# Side-chain replacements in a minibinder for a YlxR family protein

The starting design was a helical minibinder of 82 residues, modelled against a YlxR family protein from Eubacteriales.

Target sequence: MIYLEMTKNKTFERKCVACRSFHNKYEMLRLAKTEEGVFIDKDQKIQGRGSYVCNNEECINHAIEKNLFKKSLKCNIDNETLEELRNVKKE

Starting binder: EEEEQELFMLLLLDMFERDPRGFSRFLRRNYGLSPRQFRRLRRFRFRRWRRRFRRAIENGDEDFDYNDFMDEFDNYVLRFVQ

Predicted structure:
Amino acid sequence: MIYLEMTKNKTFERKCVACRSFHNKYEMLRLAKTEEGVFIDKDQKIQGRGSYVCNNEECINHAIEKNLFKKSLKCNIDNETLEELRNVKKE
Amino acid sequence: EEEEQELFMLLLLDMFERDPRGFSRFLRRNYGLSPRQFRRLRRFRFRRWRRRFRRAIENGDEDFDYNDFMDEFDNYVLRFVQ
Repeated sequence: MIYLEMTKNKTFERKCVACRSFHNKYEMLRLAKTEEGVFIDKDQKIQGRGSYVCNNEECINHAIEKNLFKKSLKCNIDNETLEELRNVKKE
Repeated sequence: EEEEQELFMLLLLDMFERDPRGFSRFLRRNYGLSPRQFRRLRRFRFRRWRRRFRRAIENGDEDFDYNDFMDEFDNYVLRFVQ
């Protein structure tokens, strides 16, 4: 059966917590929940629950201002991590 | 848009049994798995993983989402690429 080959490949798509659209995960920033807290997962290799946001000011600021990462990950996010996120170099 | 992602998830859940050659090609194309690595990866864990996610989708589990599903799928597959 060849249905999967005929379907658009969604393997590396993830939903942005801010704009709610799907984009390539490698064009996005991931925050990962660990036993020690929530961190920016720069290489996207941390196991656990994650939250994705488009790497642009509009989506990042929206997610921070509306506490969307807290809602998505179901835990508080340190202000230090949120400030680090605001300062990530945009590409 | 979300409906397309849900269809893709359902196809992934079924293809392992219904189209193993297509699944092998999919894994090689997307993750670089060889046929030998595919045989190692195989039925053992996918059956339980598939049953869990199929049930969550069918019951409308609000905690289930596409990002979690695909992150877990990546995680299972990548164990065998190394």

The binder's first and second helices lay along the target's N-terminal stretch, where binder Phe8, Phe26 and Tyr31 covered a patch that included target Leu4, Thr11 and Phe12. The fourth helix faced a positively charged surface, with binder Asp68, Asp71 and Asp74 reaching target Arg14, Lys25, Arg30 and Arg49.

Each trial made replacements in the incumbent, the best design so far, and was judged against it. Every structure and binding effect here came from computation, and none was measured.

## Trial 1: R29E

Binder Arg29, on the second helix, only grazed target Glu5. Reversing its charge with glutamate left computed binding about the same. Glu29 found no lasting partner, suggesting that charge mattered little here, and the starting design remained the incumbent.

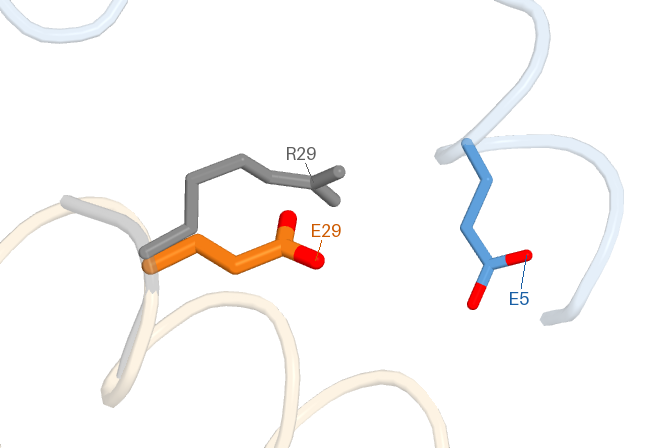
R29E near target Glu5, with the old side chain in gray, the new one in orange and the target in blue. Throughout, dashed lines are the polar contacts of just the one model drawn; the text follows the consensus of the predictions, so the two can differ.

## Trial 2: M70L

On the binder's fourth helix, Met70 rested against target Thr11 and Arg14 and hydrogen-bonded to Arg14 through its backbone. The calculation had no real preference for leucine, which was not adopted. Leu70 held on to Arg14 but left Thr11, where new contacts from binder Met9 and Tyr31 may have compensated.

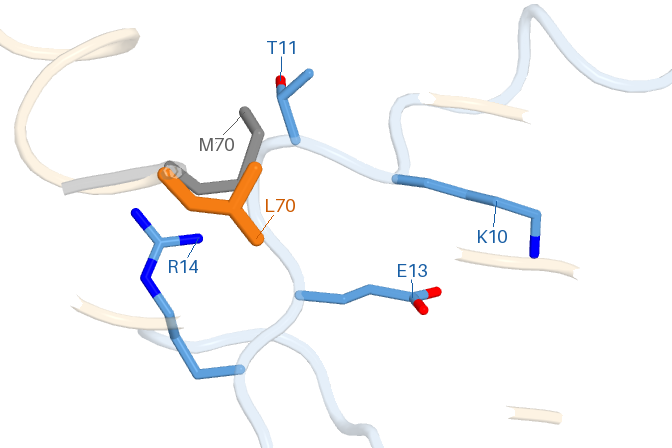
M70L with target Lys10, Thr11, Glu13 and Arg14.

## Trial 3: E1W and N30I

Binder Glu1 brushed target Phe22, while Asn30 on the second helix hydrogen-bonded to target Asn9 and lay against Phe12. Changing them to tryptophan and isoleucine was predicted to weaken binding greatly, and the pair was dropped.

Trp1 made no stable contact, Ile30 met target Lys8, and the binder shifted. Isoleucine's side chain cannot hydrogen-bond, which may have loosened the second helix, though neither replacement was tested alone.

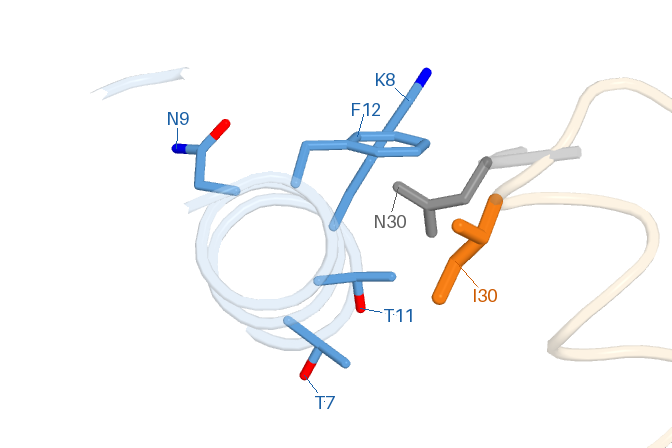
N30I with target Lys8, Asn9, Thr11 and Phe12.

## Trial 4: D74N

Binder Asp74, on the fourth helix, formed salt bridges with target Arg14 and Lys25. With asparagine, its neutral counterpart, computed binding went down, so aspartate stayed. Asn74 traded the bridges for a hydrogen bond to the backbone of target Thr11. Because the side chains are so alike in shape, the missing charge was the likely cause.

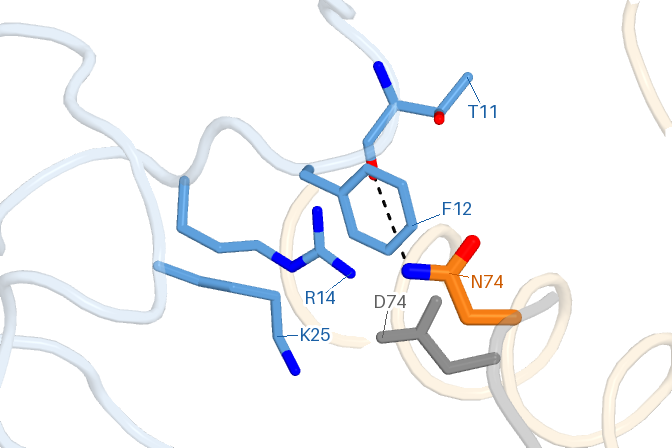
D74N with target Thr11, Phe12, Arg14 and Lys25.

## Trial 5: F8Y and N67S

Phe8, on the binder's first helix, nestled among target Leu4, Asn9, Lys10 and Thr11. Asn67, on its fourth, touched target Arg14 and Lys15 and hydrogen-bonded to the Lys15 backbone. Tyrosine and serine in their places were expected neither to help nor to hurt, and the incumbent stood.

Tyr8 occupied much the same patch, adding hydrogen bonds to target Asn9 and the Lys10 backbone, while Ser67 preserved the bond to Lys15. Each seemed to retain the essential chemistry, although opposing effects could have cancelled.

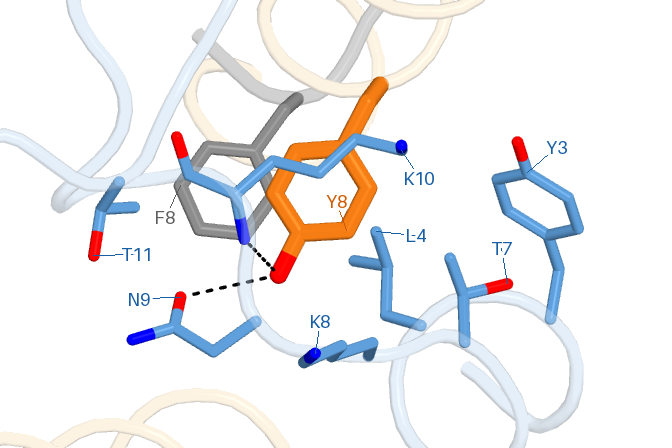
F8Y with target Leu4, Thr7, Asn9, Lys10 and Thr11.

## Trial 6: Q5E

Binder Gln5, on the first helix, hydrogen-bonded to target Glu13 and leaned on Phe22. Glutamate here was disfavored by the calculation and discarded. It still touched Phe22 and formed a salt bridge with target Lys15, but the Glu13 bond vanished and binder Glu2 lost its own bridge to Lys15. Putting an acid in place of a hydrogen-bond donor beside Glu13 was probably the difficulty.

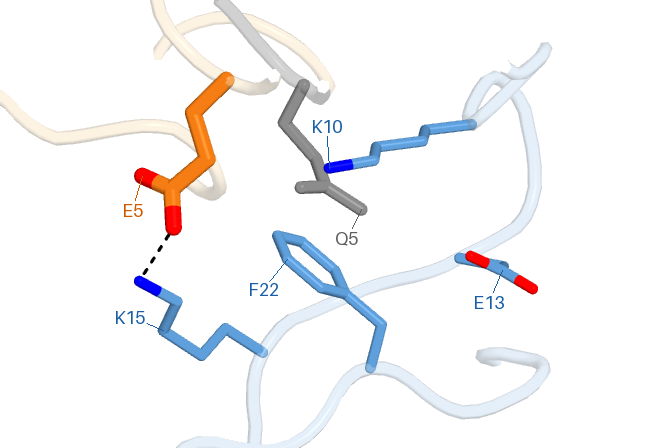
Q5E with target Lys10, Glu13, Lys15 and Phe22.

## Trial 7: N67R

Binder Asn67, tucked against target Arg14 and the Lys15 backbone, became arginine. Computed binding fell steeply, and asparagine was retained. The complex could not be modelled reliably, so the new contacts were unknown. A long, positive side chain plausibly fitted badly beside these basic residues, where compact, neutral asparagine and serine had been accommodated.

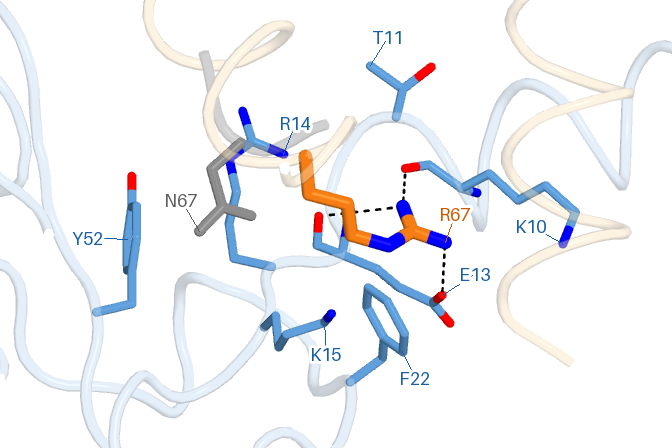
N67R with target Glu13, Arg14, Lys15 and Tyr52.

## Trial 8: E2D and D68G

Binder Glu2 formed a salt bridge with target Lys15, as binder Asp68 did with target Arg49. Shortening the former to aspartate and reducing the latter to glycine was expected to hurt badly, and neither was kept. No trustworthy placement of the binder emerged. Glycine removes the charge and tends to destabilize helices, while aspartate has less reach than glutamate, so either could have contributed.

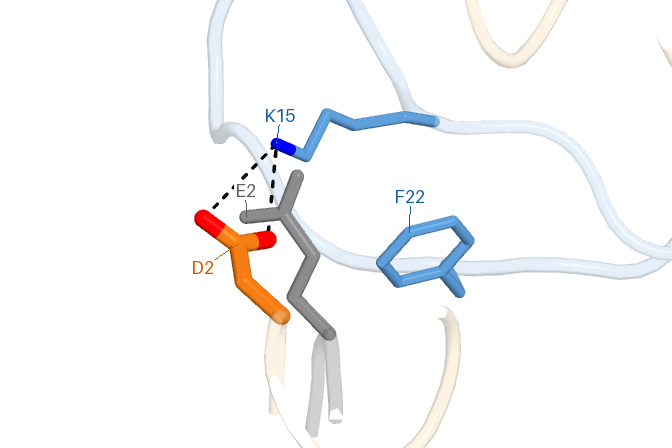
E2D with target Lys15 and Phe22.

## Trial 9: Q5H

Histidine took the place of binder Gln5, the partner of target Glu13 and Phe22. This was predicted to strengthen binding, and the Q5H design became the incumbent.

His5 maintained those contacts and also pressed against target Lys10. Its ring can donate a hydrogen bond, unlike a charged glutamate, and offers a flat face for packing. That combination apparently outweighed contacts lost elsewhere with target Leu4 and Glu5.

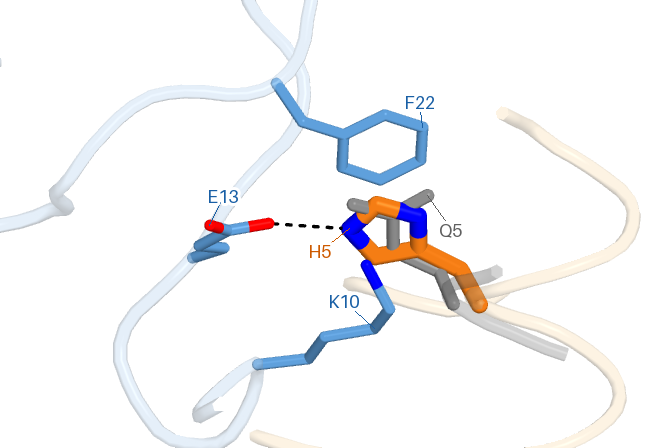
Q5H with target Lys10, Glu13 and Phe22.

## Trial 10: F16M

Binder Phe16, on the first helix, had no persistent contact with the target. Computed binding went up with methionine, and F16M was carried forward alongside Q5H. Met16 also stayed off the interface, but binder Phe8, Met15 and Phe26 regained contact with target Leu4. The more flexible side chain may have let these neighbors settle into place.

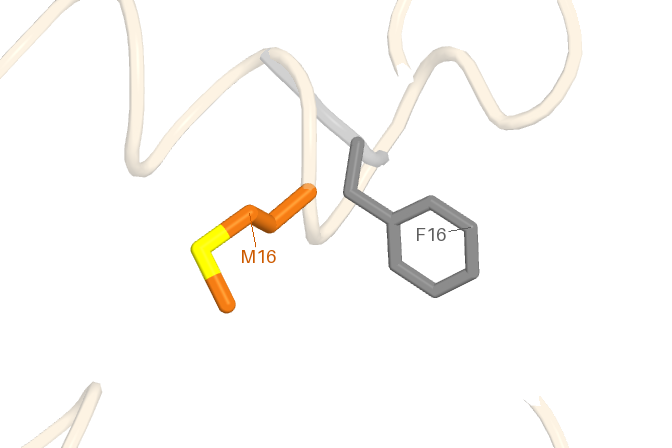
F16M, with no target residue near enough to draw.

## Trial 11: F8N and N75S

Binder Phe8 spanned target Leu4 and Asn9 through Thr11, whereas Asn75 on the fourth helix scarcely reached target Gln47. The calculation strongly disfavored changing them to asparagine and serine, so the incumbent held.

Asn8 touched only target Thr7 and Lys10, the binder moved, and its Asn30 lost the hydrogen bond to target Asn9. Ser75 remained marginal. Removal of the ring was the likelier cause, but this trial did not isolate it.

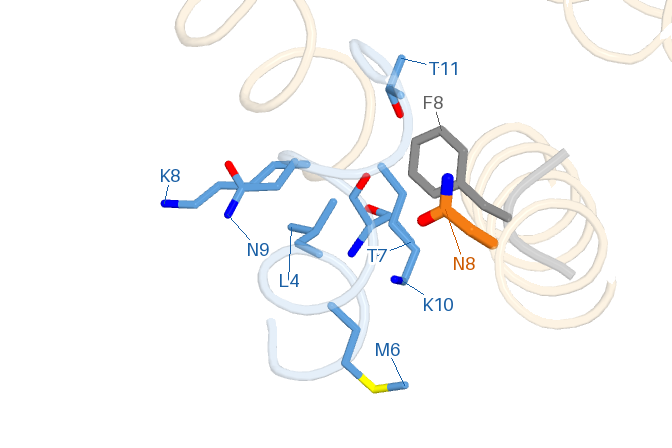
F8N with target Leu4, Thr7, Asn9, Lys10 and Thr11.

## Trial 12: G60E

Gly60 sat in a binder loop without a regular target partner. Glutamate there made little difference to predicted binding and was not retained. Glu60 did not engage the target either, so its extra negative charge presumably had nothing to pair with.

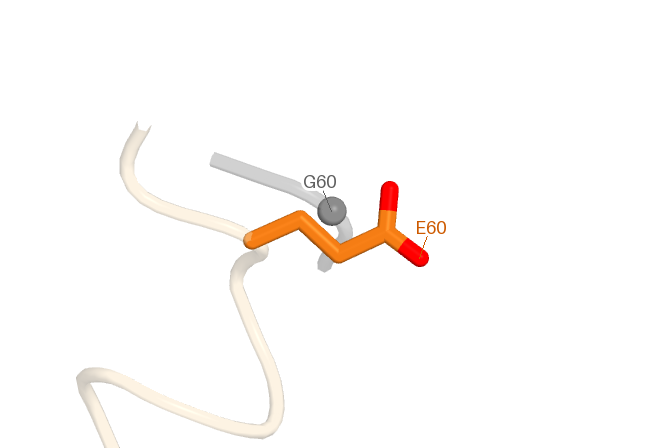
G60E, with no target residue close enough to appear.

## Trial 13: L27V

Binder Leu27, on the second helix, made no sustained contact with the target. Valine was expected to hurt and was set aside. Val27 likewise had no target partner, but neighboring Phe26 slid from target Thr11 to Asn9. Smaller and less suited to helices, valine may have disturbed the support behind the interface.

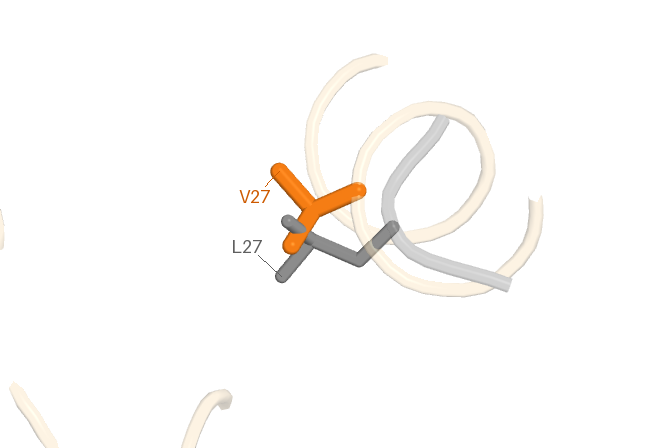
L27V, with no target residue within drawing range.

## Trial 14: F8I and L12R

Binder Phe8, set against target Leu4 and Asn9 through Thr11, became isoleucine. Binder Leu12, a turn away and just skimming Leu4, became arginine. Computed binding dropped sharply, and the pair was rejected.

Ile8 reached only target Thr7 and Lys10, while Arg12 hydrogen-bonded to target Thr7 and Thr11. Binder Asn30 again lost its bond to target Asn9. Isoleucine may have been a poor stand-in for a flat ring, or arginine may have intruded on the patch.

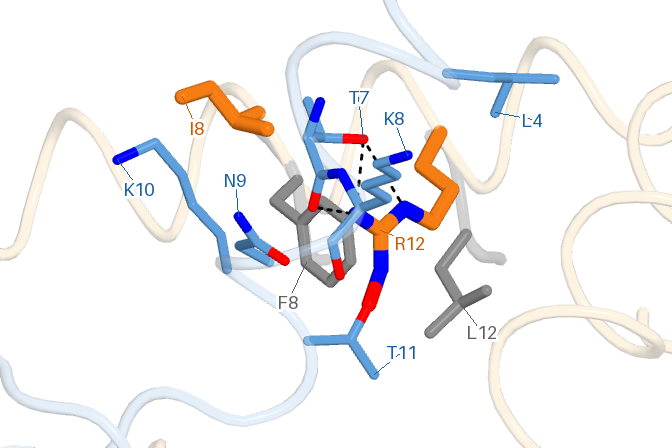
F8I and L12R with target Leu4, Thr7, Asn9, Lys10 and Thr11.

## Trial 15: F8Q and F26Y

Binder Phe8 and Phe26 converged on target Leu4 and Thr11 from adjacent helices. Glutamine and tyrosine in their places were predicted to weaken binding, so the phenylalanines stayed.

Gln8 hydrogen-bonded to the target backbone at Lys8 and Lys10, and Tyr26 to target Asn9 and Thr11. Neither covered Leu4, and binder Met15 also let go of it. The pair's new polar bonds seemingly failed to repay the lost hydrophobic packing.

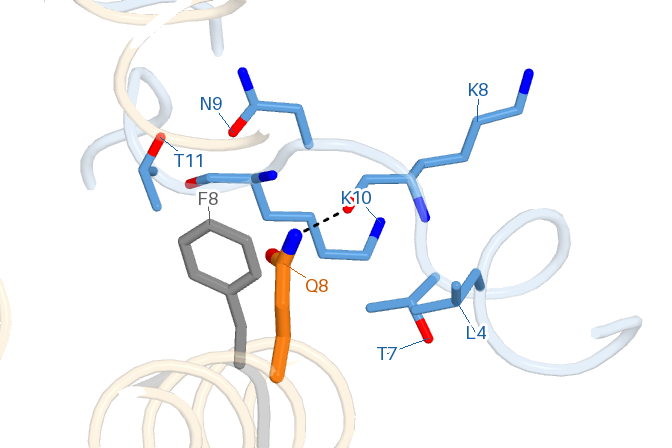
F8Q with target Leu4, Lys8, Asn9, Lys10 and Thr11.

## Trial 16: E1S and R45A

In the incumbent, binder Glu1 rested on target Phe22, and Arg45 on the third helix had no settled target contact. Replacing them with serine and alanine was favored by the calculation, and both entered the incumbent. Ser1 made only glancing contact with Phe22, and Ala45 remained off the interface. The contacts did not explain the gain, and neither replacement could be credited alone.

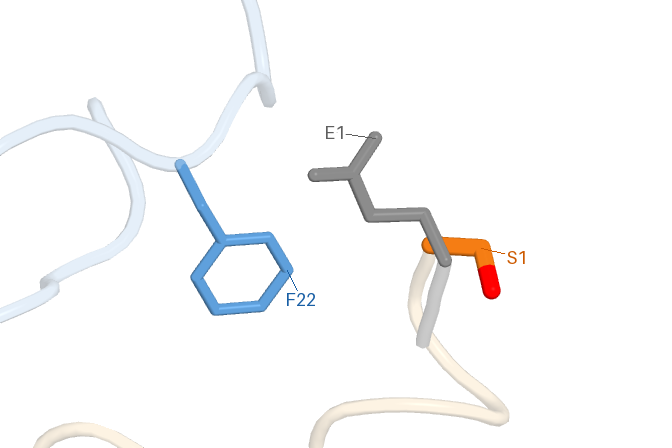
E1S with target Phe22.

## Trial 17: H5L and D74E

Binder His5 lay against target Lys10 and Phe22 and hydrogen-bonded to Glu13, while binder Asp74 paired with target Arg14 and Lys25. With leucine and glutamate, computed binding went down, leaving the incumbent in place.

Leu5 kept the packing but lost the hydrogen bond, and Glu74 kept the salt bridges. As with Q5E, this pointed to the Glu13 bond, though a cost from the longer acid could not be excluded.

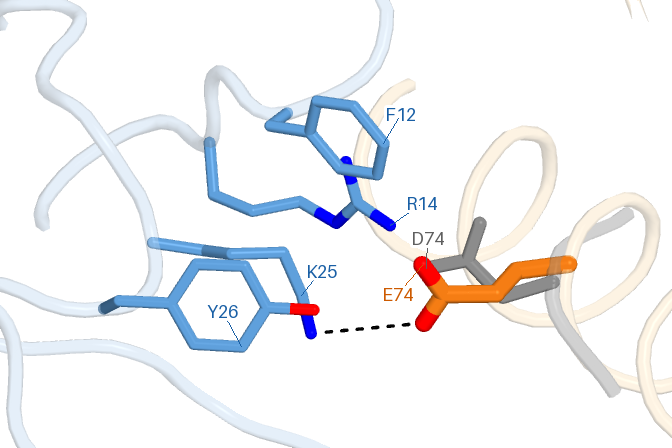
D74E with target Phe12, Arg14, Lys25 and Tyr26.

## Trial 18: F26S and D71Y

Binder Phe26 covered target Leu4 and Thr11. Binder Asp71 formed salt bridges with target Arg14 and Arg30, and also touched and hydrogen-bonded to Tyr52. Changing them to serine and tyrosine was predicted to weaken binding severely, and neither was adopted.

The modelled arrangement was too uncertain to interpret. The pair removed a hydrophobic ring from one part of the interface and a well-paired charge from another, and either loss might have sufficed.

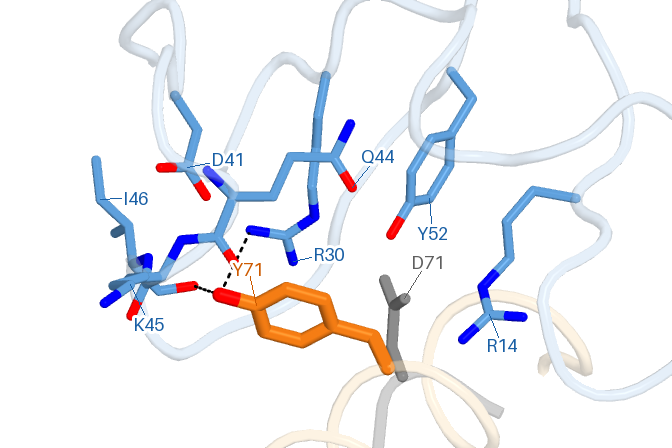
D71Y with target Arg14, Arg30 and Tyr52.

## The final design

The best design came from trial 16 and carried E1S, Q5H, F16M and R45A. Its predicted binding was far stronger than that of the starting design, and its interface was modelled with confidence.

Final binder: SEEEHELFMLLLLDMMERDPRGFSRFLRRNYGLSPRQFRRLRRFAFRRWRRRFRRAIENGDEDFDYNDFMDEFDNYVLRFVQ

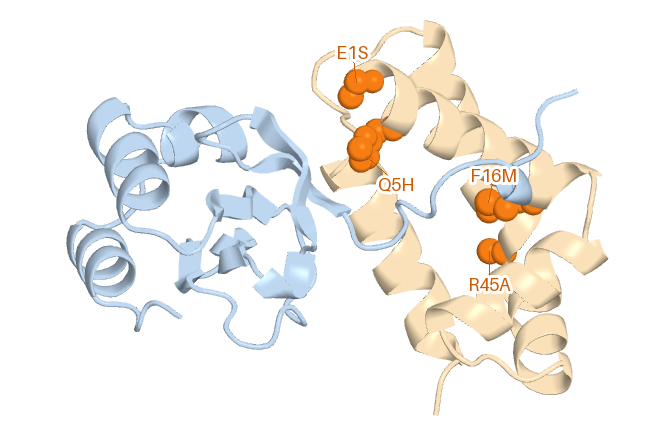
The final complex, with the target in pale blue, the binder in pale orange and the side chains that differ from the start as orange spheres.

## What this target wants from a binder

Over target Leu4 and the loop from Asn9 to Phe12, the predictions favored aromatic packing from binder positions 8 and 26. Tyrosine appeared tolerable at 8, whereas every design without a ring there was disfavored, though each carried another replacement. At binder position 5, they favored a side chain able to hydrogen-bond to target Glu13 while packing against Lys10 and Phe22, with histidine the best tried.

Facing target Arg14, Lys25, Arg30 and Arg49, the predictions favored keeping aspartates at binder positions 68, 71 and 74, although only 74 was tested alone. Nearby position 67 suited a small, neutral, polar residue that could reach the backbone of target Lys15. Behind the interface, methionine was preferred to phenylalanine at binder position 16, and leucine to valine at 27.

The calculations argued against arginine at binder position 67, glutamate at 5, removing the fourth helix's interface acids, and exchanging aromatic packing for extra hydrogen bonds.